A surface that mixes acidic and basic side chains with stretches of exposed backbone poses an awkward chemical problem. A binder has to accommodate both charges while making up for the water it strips from the peptide groups. That was the task for an antibody Fv directed at bL12, a large ribosomal subunit protein from Pseudomonas aeruginosa. All structures and binding effects here were computed, not measured, and may be mistaken.

Target sequence: MALTNEDIINAVSEMSVMQVVELIKAMEEKFGVTAAAATVAAAGPAAAAAEEQTEFTIVLAEAGDKKVNVIKVVRELTGLGLKEAKAVVDGAPGVVKEGASKEEAEAAKKALEEAGAKVELK

Starting Fv: VH: QVQLVQSGAEVKKPGASVKVSCKAFGYTFTDSNIHWVRQAPGQGLEWVGWIFLDDGYARYAQKFQGRVTMTRDTSISTAYMELSRLRSDDTAVYYCARRALGRSWYFDSWGQGTMVTVSS VL: DIQMTQSPSSVSASVGDRVTIACQASQYISNYLNWYQQRPGKAPQLLIYKASNLQSGVPSRFSGSGSGTDFTLTINSLQPEDFATYYCQQGDSPPLTFGGGTKLEIK

Computed backbone of the complex, before any changes:
Amino acid sequence: MALTNEDIINAVSEMSVMQVVELIKAMEEKFGVTAAAATVAAAGPAAAAAEEQTEFTIVLAEAGDKKVNVIKVVRELTGLGLKEAKAVVDGAPGVVKEGASKEEAEAAKKALEEAGAKVELK
Amino acid sequence: QVQLVQSGAEVKKPGASVKVSCKAFGYTFTDSNIHWVRQAPGQGLEWVGWIFLDDGYARYAQKFQGRVTMTRDTSISTAYMELSRLRSDDTAVYYCARRALGRSWYFDSWGQGTMVTVSS
Amino acid sequence: DIQMTQSPSSVSASVGDRVTIACQASQYISNYLNWYQQRPGKAPQLLIYKASNLQSGVPSRFSGSGSGTDFTLTINSLQPEDFATYYCQQGDSPPLTFGGGTKLEIK
Repeated sequence: MALTNEDIINAVSEMSVMQVVELIKAMEEKFGVTAAAATVAAAGPAAAAAEEQTEFTIVLAEAGDKKVNVIKVVRELTGLGLKEAKAVVDGAPGVVKEGASKEEAEAAKKALEEAGAKVELK
Repeated sequence: QVQLVQSGAEVKKPGASVKVSCKAFGYTFTDSNIHWVRQAPGQGLEWVGWIFLDDGYARYAQKFQGRVTMTRDTSISTAYMELSRLRSDDTAVYYCARRALGRSWYFDSWGQGTMVTVSS
Repeated sequence: DIQMTQSPSSVSASVGDRVTIACQASQYISNYLNWYQQRPGKAPQLLIYKASNLQSGVPSRFSGSGSGTDFTLTINSLQPEDFATYYCQQGDSPPLTFGGGTKLEIK
């Protein structure tokens, strides 16, 4: 009678967070993988949280039809004067801000998209 | 070489208004922003707001919304902050500060400060 | 709004000591953390911008480190002119906010 997936899940669910981390490392070493083992271990709560992206680059992909409104948002996000902000918008695609948190990046994307721009977060 | 020179100390009664000036020297006035920061006696620094000097667009901290107006006169390289309906807790030194150029939010030059005292 | 927590609120030290001051942001701010020195009766002056960059004219005994949420200002070999109040400030986004300050006093 073979070991079932449910048997494995039950055994892992009784392990401490540190024991799960050690199991993940052993599996990575044995199978020569990192992404696939992290997916299996994501049933453990701590491993999944460690891989979240913490920094985002806000890219103005397209300025859209209402550049004046986009320029205003760029000025508020960057502190740039009118001339420099216009150059950023006219030079799309381009970087608006680097090193943004997830919350800042999503708020900035929303504000820029409401102004008529197309925004990418990388 | 960069210098910000502020107007002199003011004593005001509650309910009055005050207008503080900040004259810039040693750089092209409209190339940067002016921020206003205040400091109550014995207390820390509190951001009031900022003004773009090229077109006069201003933004204020929520606490001051409706009571503060920031303006400038580019012909004399001077920024202004006016605070209305003064209260005793508005007693503070008010600083103007220049934001560093580029996509940055730090202040590389400060005025000497203007003491505003609000008392009965 | 991004809250800045500075510690300690005051520290007593002697000339020649090494002093460290901590600053913590309530959310991730990358390296957008600045440090100012304010001597009694004077305006603040920029020491360090973007976590670790020394402003022109600032002595090399000052250094900054950190990223994300936790930042440190270090003063090596404290000098008499360094007795002042120090403020951190997040430069990530408006509204711009300052730490509560650290008063450095002579022991």

Residues are numbered sequentially along each chain, not by an antibody scheme. At the start, the heavy chain gathered around the target's Arg75 to Leu82, where a helix ran into a loop, while the light chain lay against Lys97 to Glu104 and reached Thr54 and Glu55. Each variant was built on the best design so far, the template, and compared with it.

Heavy-chain Leu53 to Asp, with light-chain Tyr32 to Lys and Asp92 to Ser, left predicted binding flat against the template. Position 53 had no lasting target contact in either form. Lys32 kept the tyrosine's hydrogen bond to the target's Glu98 backbone and added one to Gly99, but sat near the like charge of Lys97. Ser92 gave up a salt bridge to that lysine and hydrogen-bonded to the target's Glu104. The trades may have cancelled, and the template stayed.

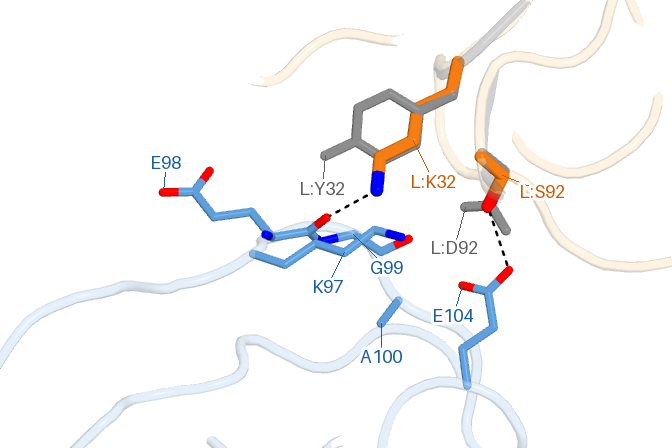
Light-chain Tyr32 to Lys and Asp92 to Ser near target Lys97, Glu98, Gly99 and Glu104, with the overlaid old side chains gray, the new ones orange and the target blue. Dashes in these pictures mark polar contacts in a single prediction; only those that persist from model to model count as bonds in the text.

The interface after heavy-chain Arg103 to Met was modelled as less stable. In CDR-H3, the arginine had rested against the target's Thr78 and Leu80 while hydrogen-bonding to the backbone of Val95 and Val96. Methionine kept that packing and extended it to Val88 and Val96, but could not donate those bonds. Extra hydrophobic contact apparently did not repay their loss.

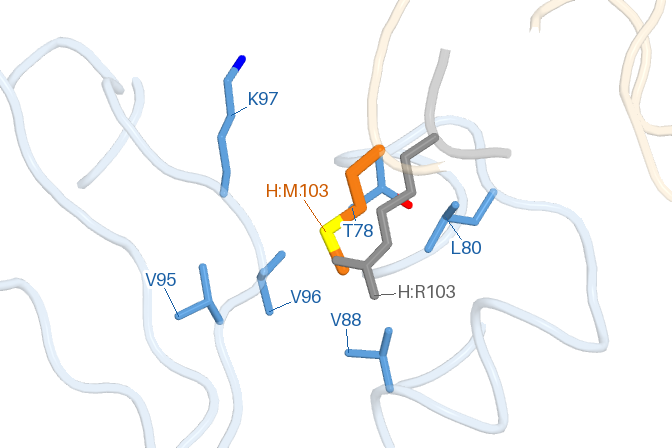
Heavy-chain Arg103 to Met among target Thr78, Leu80, Val88, Val95 and Val96.

What heavy-chain Phe52 to Glu produced was far weaker predicted binding. The CDR-H2 ring had lain against the target's Arg75 and Gly79, and the mutant could not be placed reliably on the target. An acid might seem a natural partner for arginine, but this position probably needed a broad nonpolar face, especially with heavy-chain Asp54 and Asp55 already supplying negative charge.

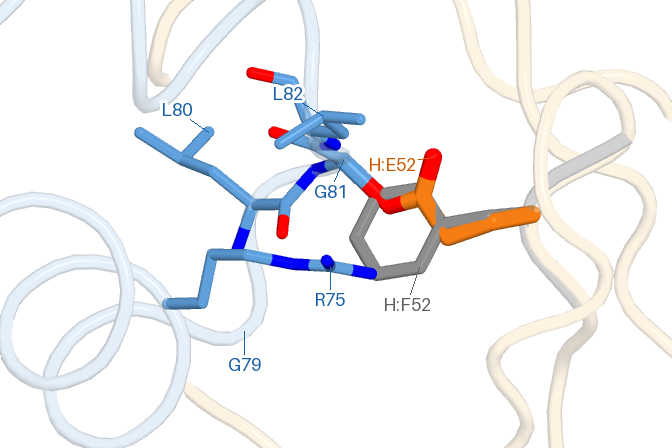
Heavy-chain Phe52 to Glu near target Arg75, Gly79 and Leu80, with the old binder overlaid on the new pose.

With light-chain Asp92 to Gln, computed engagement with the target remained steady. This CDR-L3 residue kept its backbone hydrogen bond to the target's Lys97. It lost the salt bridge there, but replaced a like-charge encounter with Glu104 by packing and a hydrogen bond. The exchange seemed roughly even and was not kept.

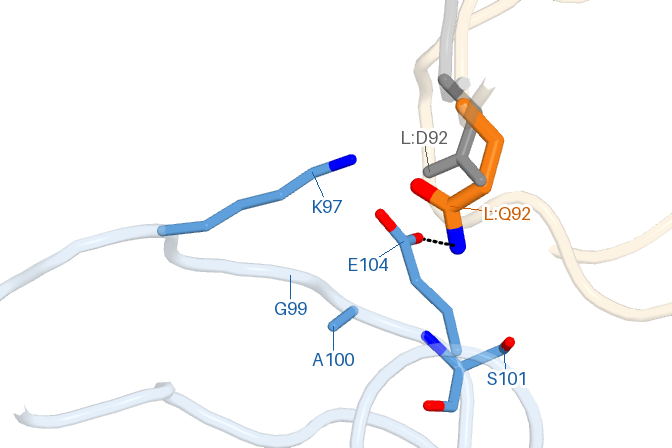
Light-chain Asp92 to Gln beside target Lys97 and Glu104.

On its own, light-chain Tyr32 to Lys was predicted to perform better than the template. The CDR-L1 lysine preserved both the hydrogen bond to the target's Glu98 backbone and the contact with Gly99. Yet it brought positive charge close to the target's Lys97, whose salt bridge with light-chain Asp92 disappeared, so the contacts did not explain the gain. Its companions in the earlier triple variant had presumably masked the benefit. Lys32 was carried forward.

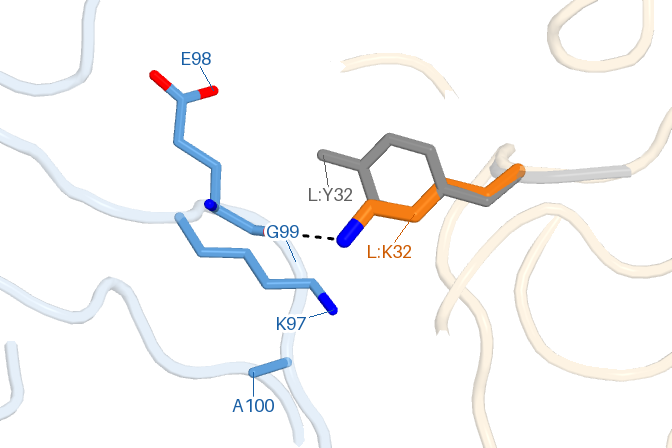
Light-chain Tyr32 to Lys beside target Lys97, Glu98 and Gly99, with the old binder overlaid on the new pose.

Heavy-chain Arg99 to Gln and Gly102 to Pro, with light-chain Asp92 to Ser, sent predicted binding up. Gln99 lost the arginine's hydrogen bond to the target's Gly79 backbone, and Pro102, like the glycine before it, only grazed the target. Ser92 offered the target's Glu104 a hydrogen bond in place of a like charge. Meanwhile, heavy-chain Arg103 gained a backbone-to-backbone bond with the target's Thr78 and lost its bond to Val95. Proline may have stiffened CDR-H3 and serine may have eased repulsion, but no mutation could be credited alone. All three entered the template.

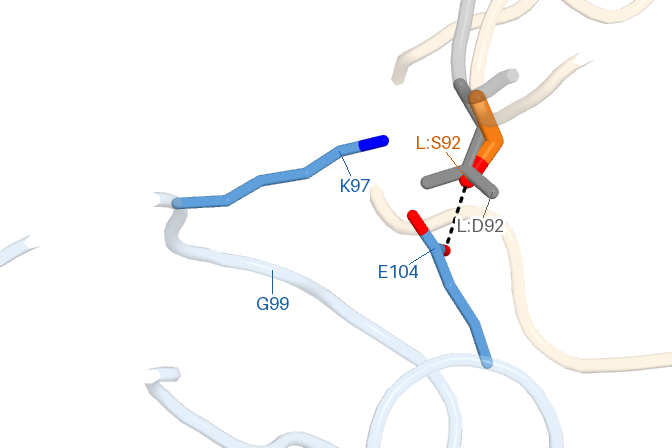
Light-chain Asp92 to Ser with target Lys97, Gly99 and Glu104.

After heavy-chain Trp50 to Thr, the interface was expected to be less stable. The large CDR-H2 indole had covered the target's Glu76 and Gly79, whereas threonine, probably too short to reach, made no consistent contact. Heavy-chain Arg59 also exchanged its salt bridge with Glu76 for a hydrogen bond to that residue's backbone. Trp50 stayed.

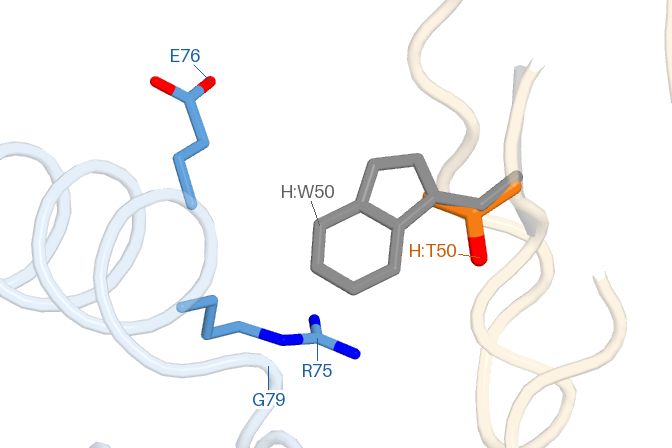
Heavy-chain Trp50 to Thr near target Arg75, Glu76 and Gly79.

Light-chain Ser93 to Tyr produced essentially unaltered binding in the prediction. Both side chains leaned on the target's Glu104, and the bigger ring found no additional partner, which may be why its bulk earned nothing. The template kept serine.

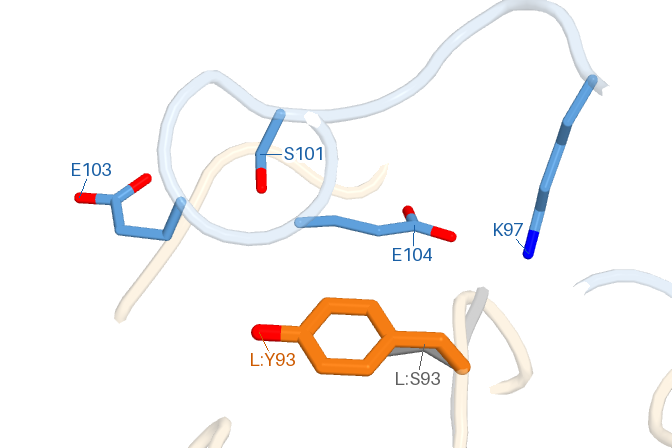
Light-chain Ser93 to Tyr near target Ser101, Glu103 and Glu104.

With heavy-chain Phe52 to Asp and Trp105 to Tyr, plus light-chain Ser92 to Tyr, predicted engagement faded sharply. The old heavy-chain rings had both touched the target's Gly79, and the serine had bonded to Lys97 and Glu104. No trustworthy arrangement emerged for their replacements. An acid at position 52 was a reasonable suspect, given the glutamate result, though the other mutations could have contributed.

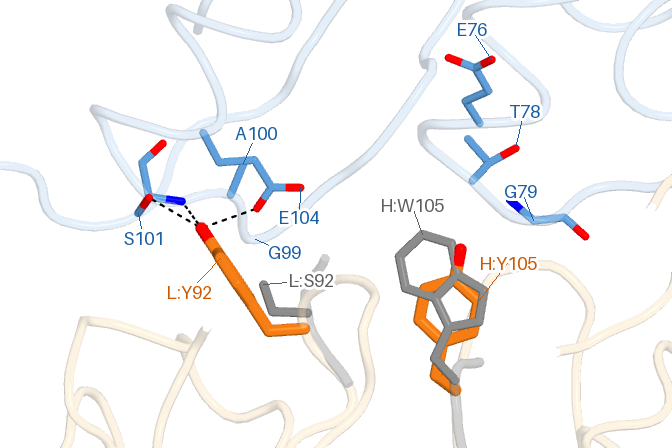
Light-chain Ser92 to Tyr and heavy-chain Trp105 to Tyr with target Thr78, Gly79, Gly99 and Glu104.

The heavy-chain Trp105 to Phe variant performed better than the template in the modelled complex. This CDR-H3 position sat against the target's Thr78 and Gly79 before and after, so the contacts offered no clear reason. Perhaps the smaller ring fitted the end of the helix more comfortably. Phe105 joined the template.

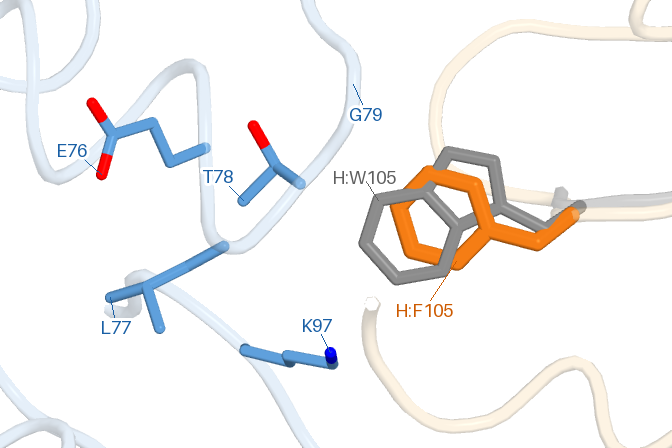
Heavy-chain Trp105 to Phe beside target Glu76, Thr78 and Gly79.

Light-chain Tyr28 to His brought predicted binding down. In CDR-L1, tyrosine had spanned the target's Thr54, Glu55 and Ser101 and hydrogen-bonded to Glu55. The shorter histidine still touched Thr54 and Glu55 but lost both that bond and the Ser101 contact. A new bond from light-chain Ser30 to Glu55 apparently fell short of compensating, and Tyr28 stayed.

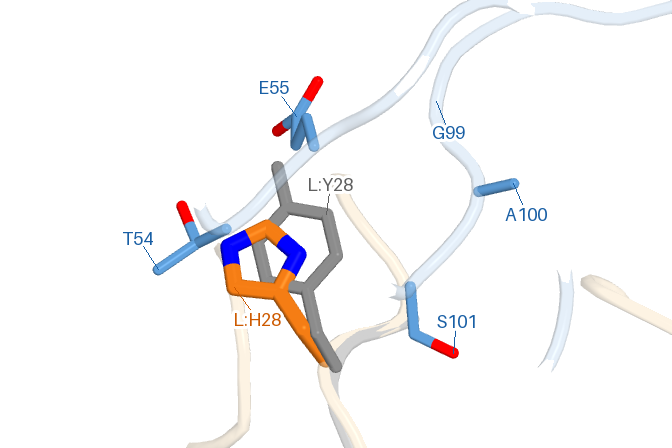
Light-chain Tyr28 to His with target Thr54, Glu55 and Ser101.

The interface after heavy-chain Trp50 to Asn and Asp55 to Trp, with light-chain Ser92 to Lys, was computed to be far less stable. The mutations removed a ring from the target's Glu76 and Gly79, an acid from Arg75 and a hydroxyl from Glu104. The resulting complex was too uncertain to read contacts from. Losing Trp50 had hurt before, but the blame here could not be divided.

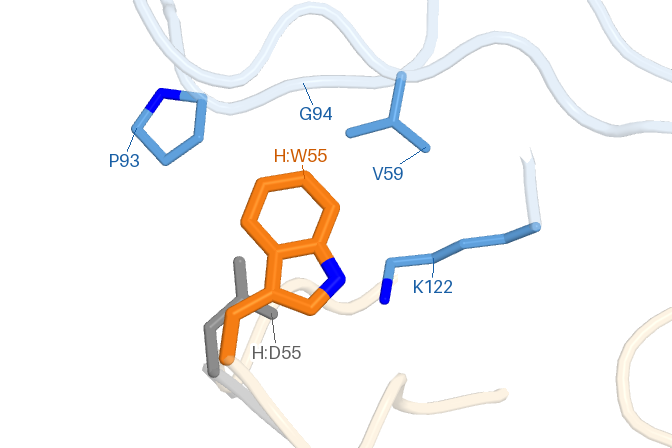
Heavy-chain Asp55 to Trp with target Val59, Pro93, Gly94 and Lys122, with the old binder overlaid on the new pose.

Heavy-chain Phe105 to Tyr, with light-chain Lys32 to Arg and Ser93 to Asn, produced weaker predicted binding. Tyr105 hydrogen-bonded to the backbone of the target's Glu76 and Gly79 but no longer pressed against Thr78. Arg32 added a bond to the target's Gly99 backbone, and Asn93 stayed against Glu104. New hydrogen bonds must repay the cost of shedding water, and these may not have, although no single cause was isolated. None of the three was kept.

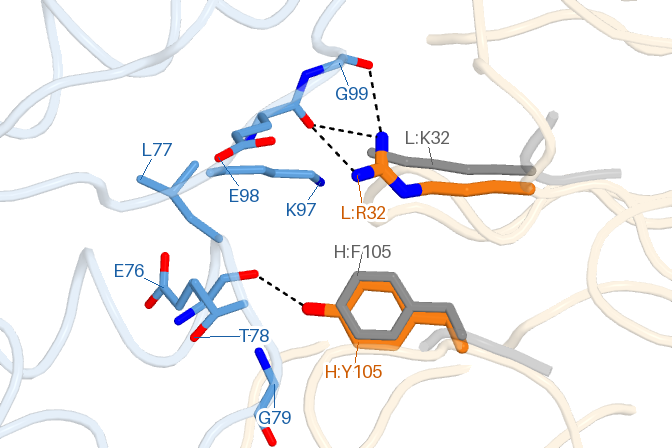
Heavy-chain Phe105 to Tyr and light-chain Lys32 to Arg with target Glu76, Thr78, Gly79, Glu98 and Gly99.

With heavy-chain Asp55 to Asn and Pro102 to Leu, plus light-chain Lys32 to Leu, modelled engagement fell away steeply. Asp55 had paired with the target's Arg75, Pro102 had brushed Thr78 to Leu80, and Lys32 had bonded to the Glu98 backbone. The variant had no dependable placement, so lost charge pairing, a lost hydrogen bond donor and a looser CDR-H3 all remained possible causes.

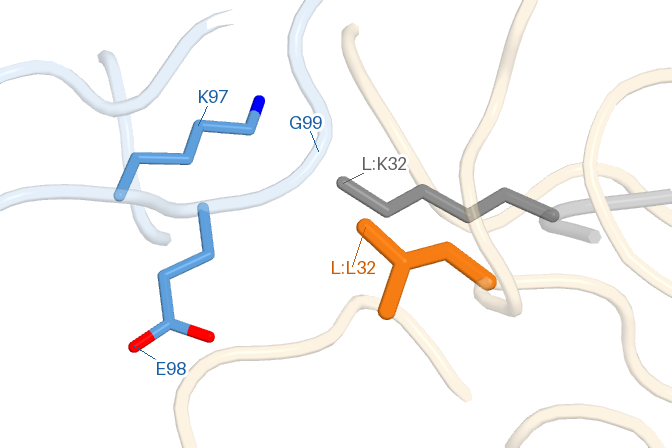
Light-chain Lys32 to Leu near target Lys97, Glu98 and Gly99.

The light-chain Ser93 to Arg variant was predicted to perform on par with the template. Arginine kept the contact with the target's Glu104 and added a salt bridge to it. The cost of ordering and partly dehydrating a long charged side chain may have offset that attraction, and the mutation was not kept.

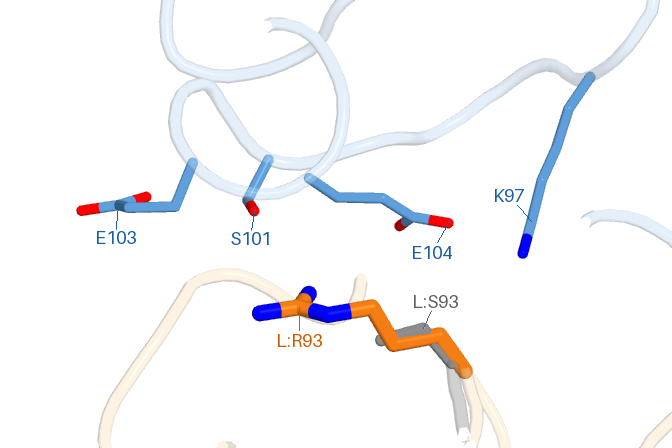
Light-chain Ser93 to Arg near target Lys97, Glu103 and Glu104.

The best design overall carried heavy-chain Gln99, Pro102 and Phe105 with light-chain Lys32 and Ser92. It was predicted to bind far better than the start, with a confidently modelled interface.

Final Fv: VH: QVQLVQSGAEVKKPGASVKVSCKAFGYTFTDSNIHWVRQAPGQGLEWVGWIFLDDGYARYAQKFQGRVTMTRDTSISTAYMELSRLRSDDTAVYYCARQALPRSFYFDSWGQGTMVTVSS VL: DIQMTQSPSSVSASVGDRVTIACQASQYISNKLNWYQQRPGKAPQLLIYKASNLQSGVPSRFSGSGSGTDFTLTINSLQPEDFATYYCQQGSSPPLTFGGGTKLEIK

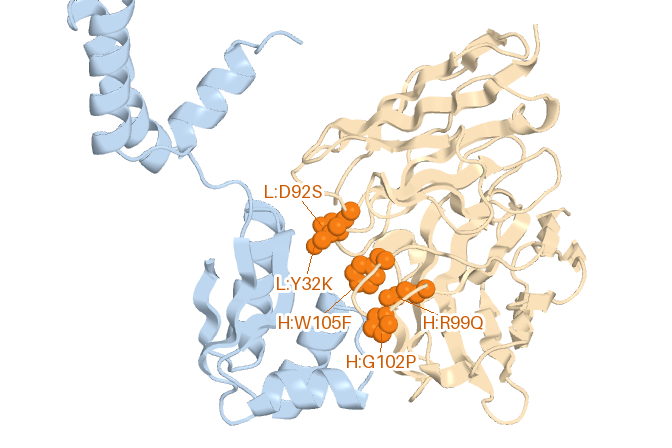
The whole final complex, with the target pale blue, the binder pale orange and the side chains that differ from the start as orange spheres.

For this target, the predictions favored aromatic faces around its Gly79, supplied by heavy-chain Trp50, Phe52 and Phe105, with phenylalanine preferred to tryptophan at 105. Matched charges bordered them: heavy-chain Asp54 and Asp55 for the target's Arg75, and heavy-chain Arg59 for its Glu76, though none was mutated alone. Exposed target backbone was best met by long hydrogen bond donors, heavy-chain Arg103 at Val96 and light-chain Lys32 at Glu98. Light-chain Tyr28 gave the reach to bond with the target's Glu55. Near the target's Glu104 there was more freedom, as light-chain position 92 accepted neutral polar residues and position 93 took larger ones without predicted benefit. The changes to avoid, on these predictions, were an acid at heavy-chain 52, a small residue at heavy-chain 50, and replacements that gave up the hydrogen bonds of heavy-chain Arg103 or light-chain Tyr28.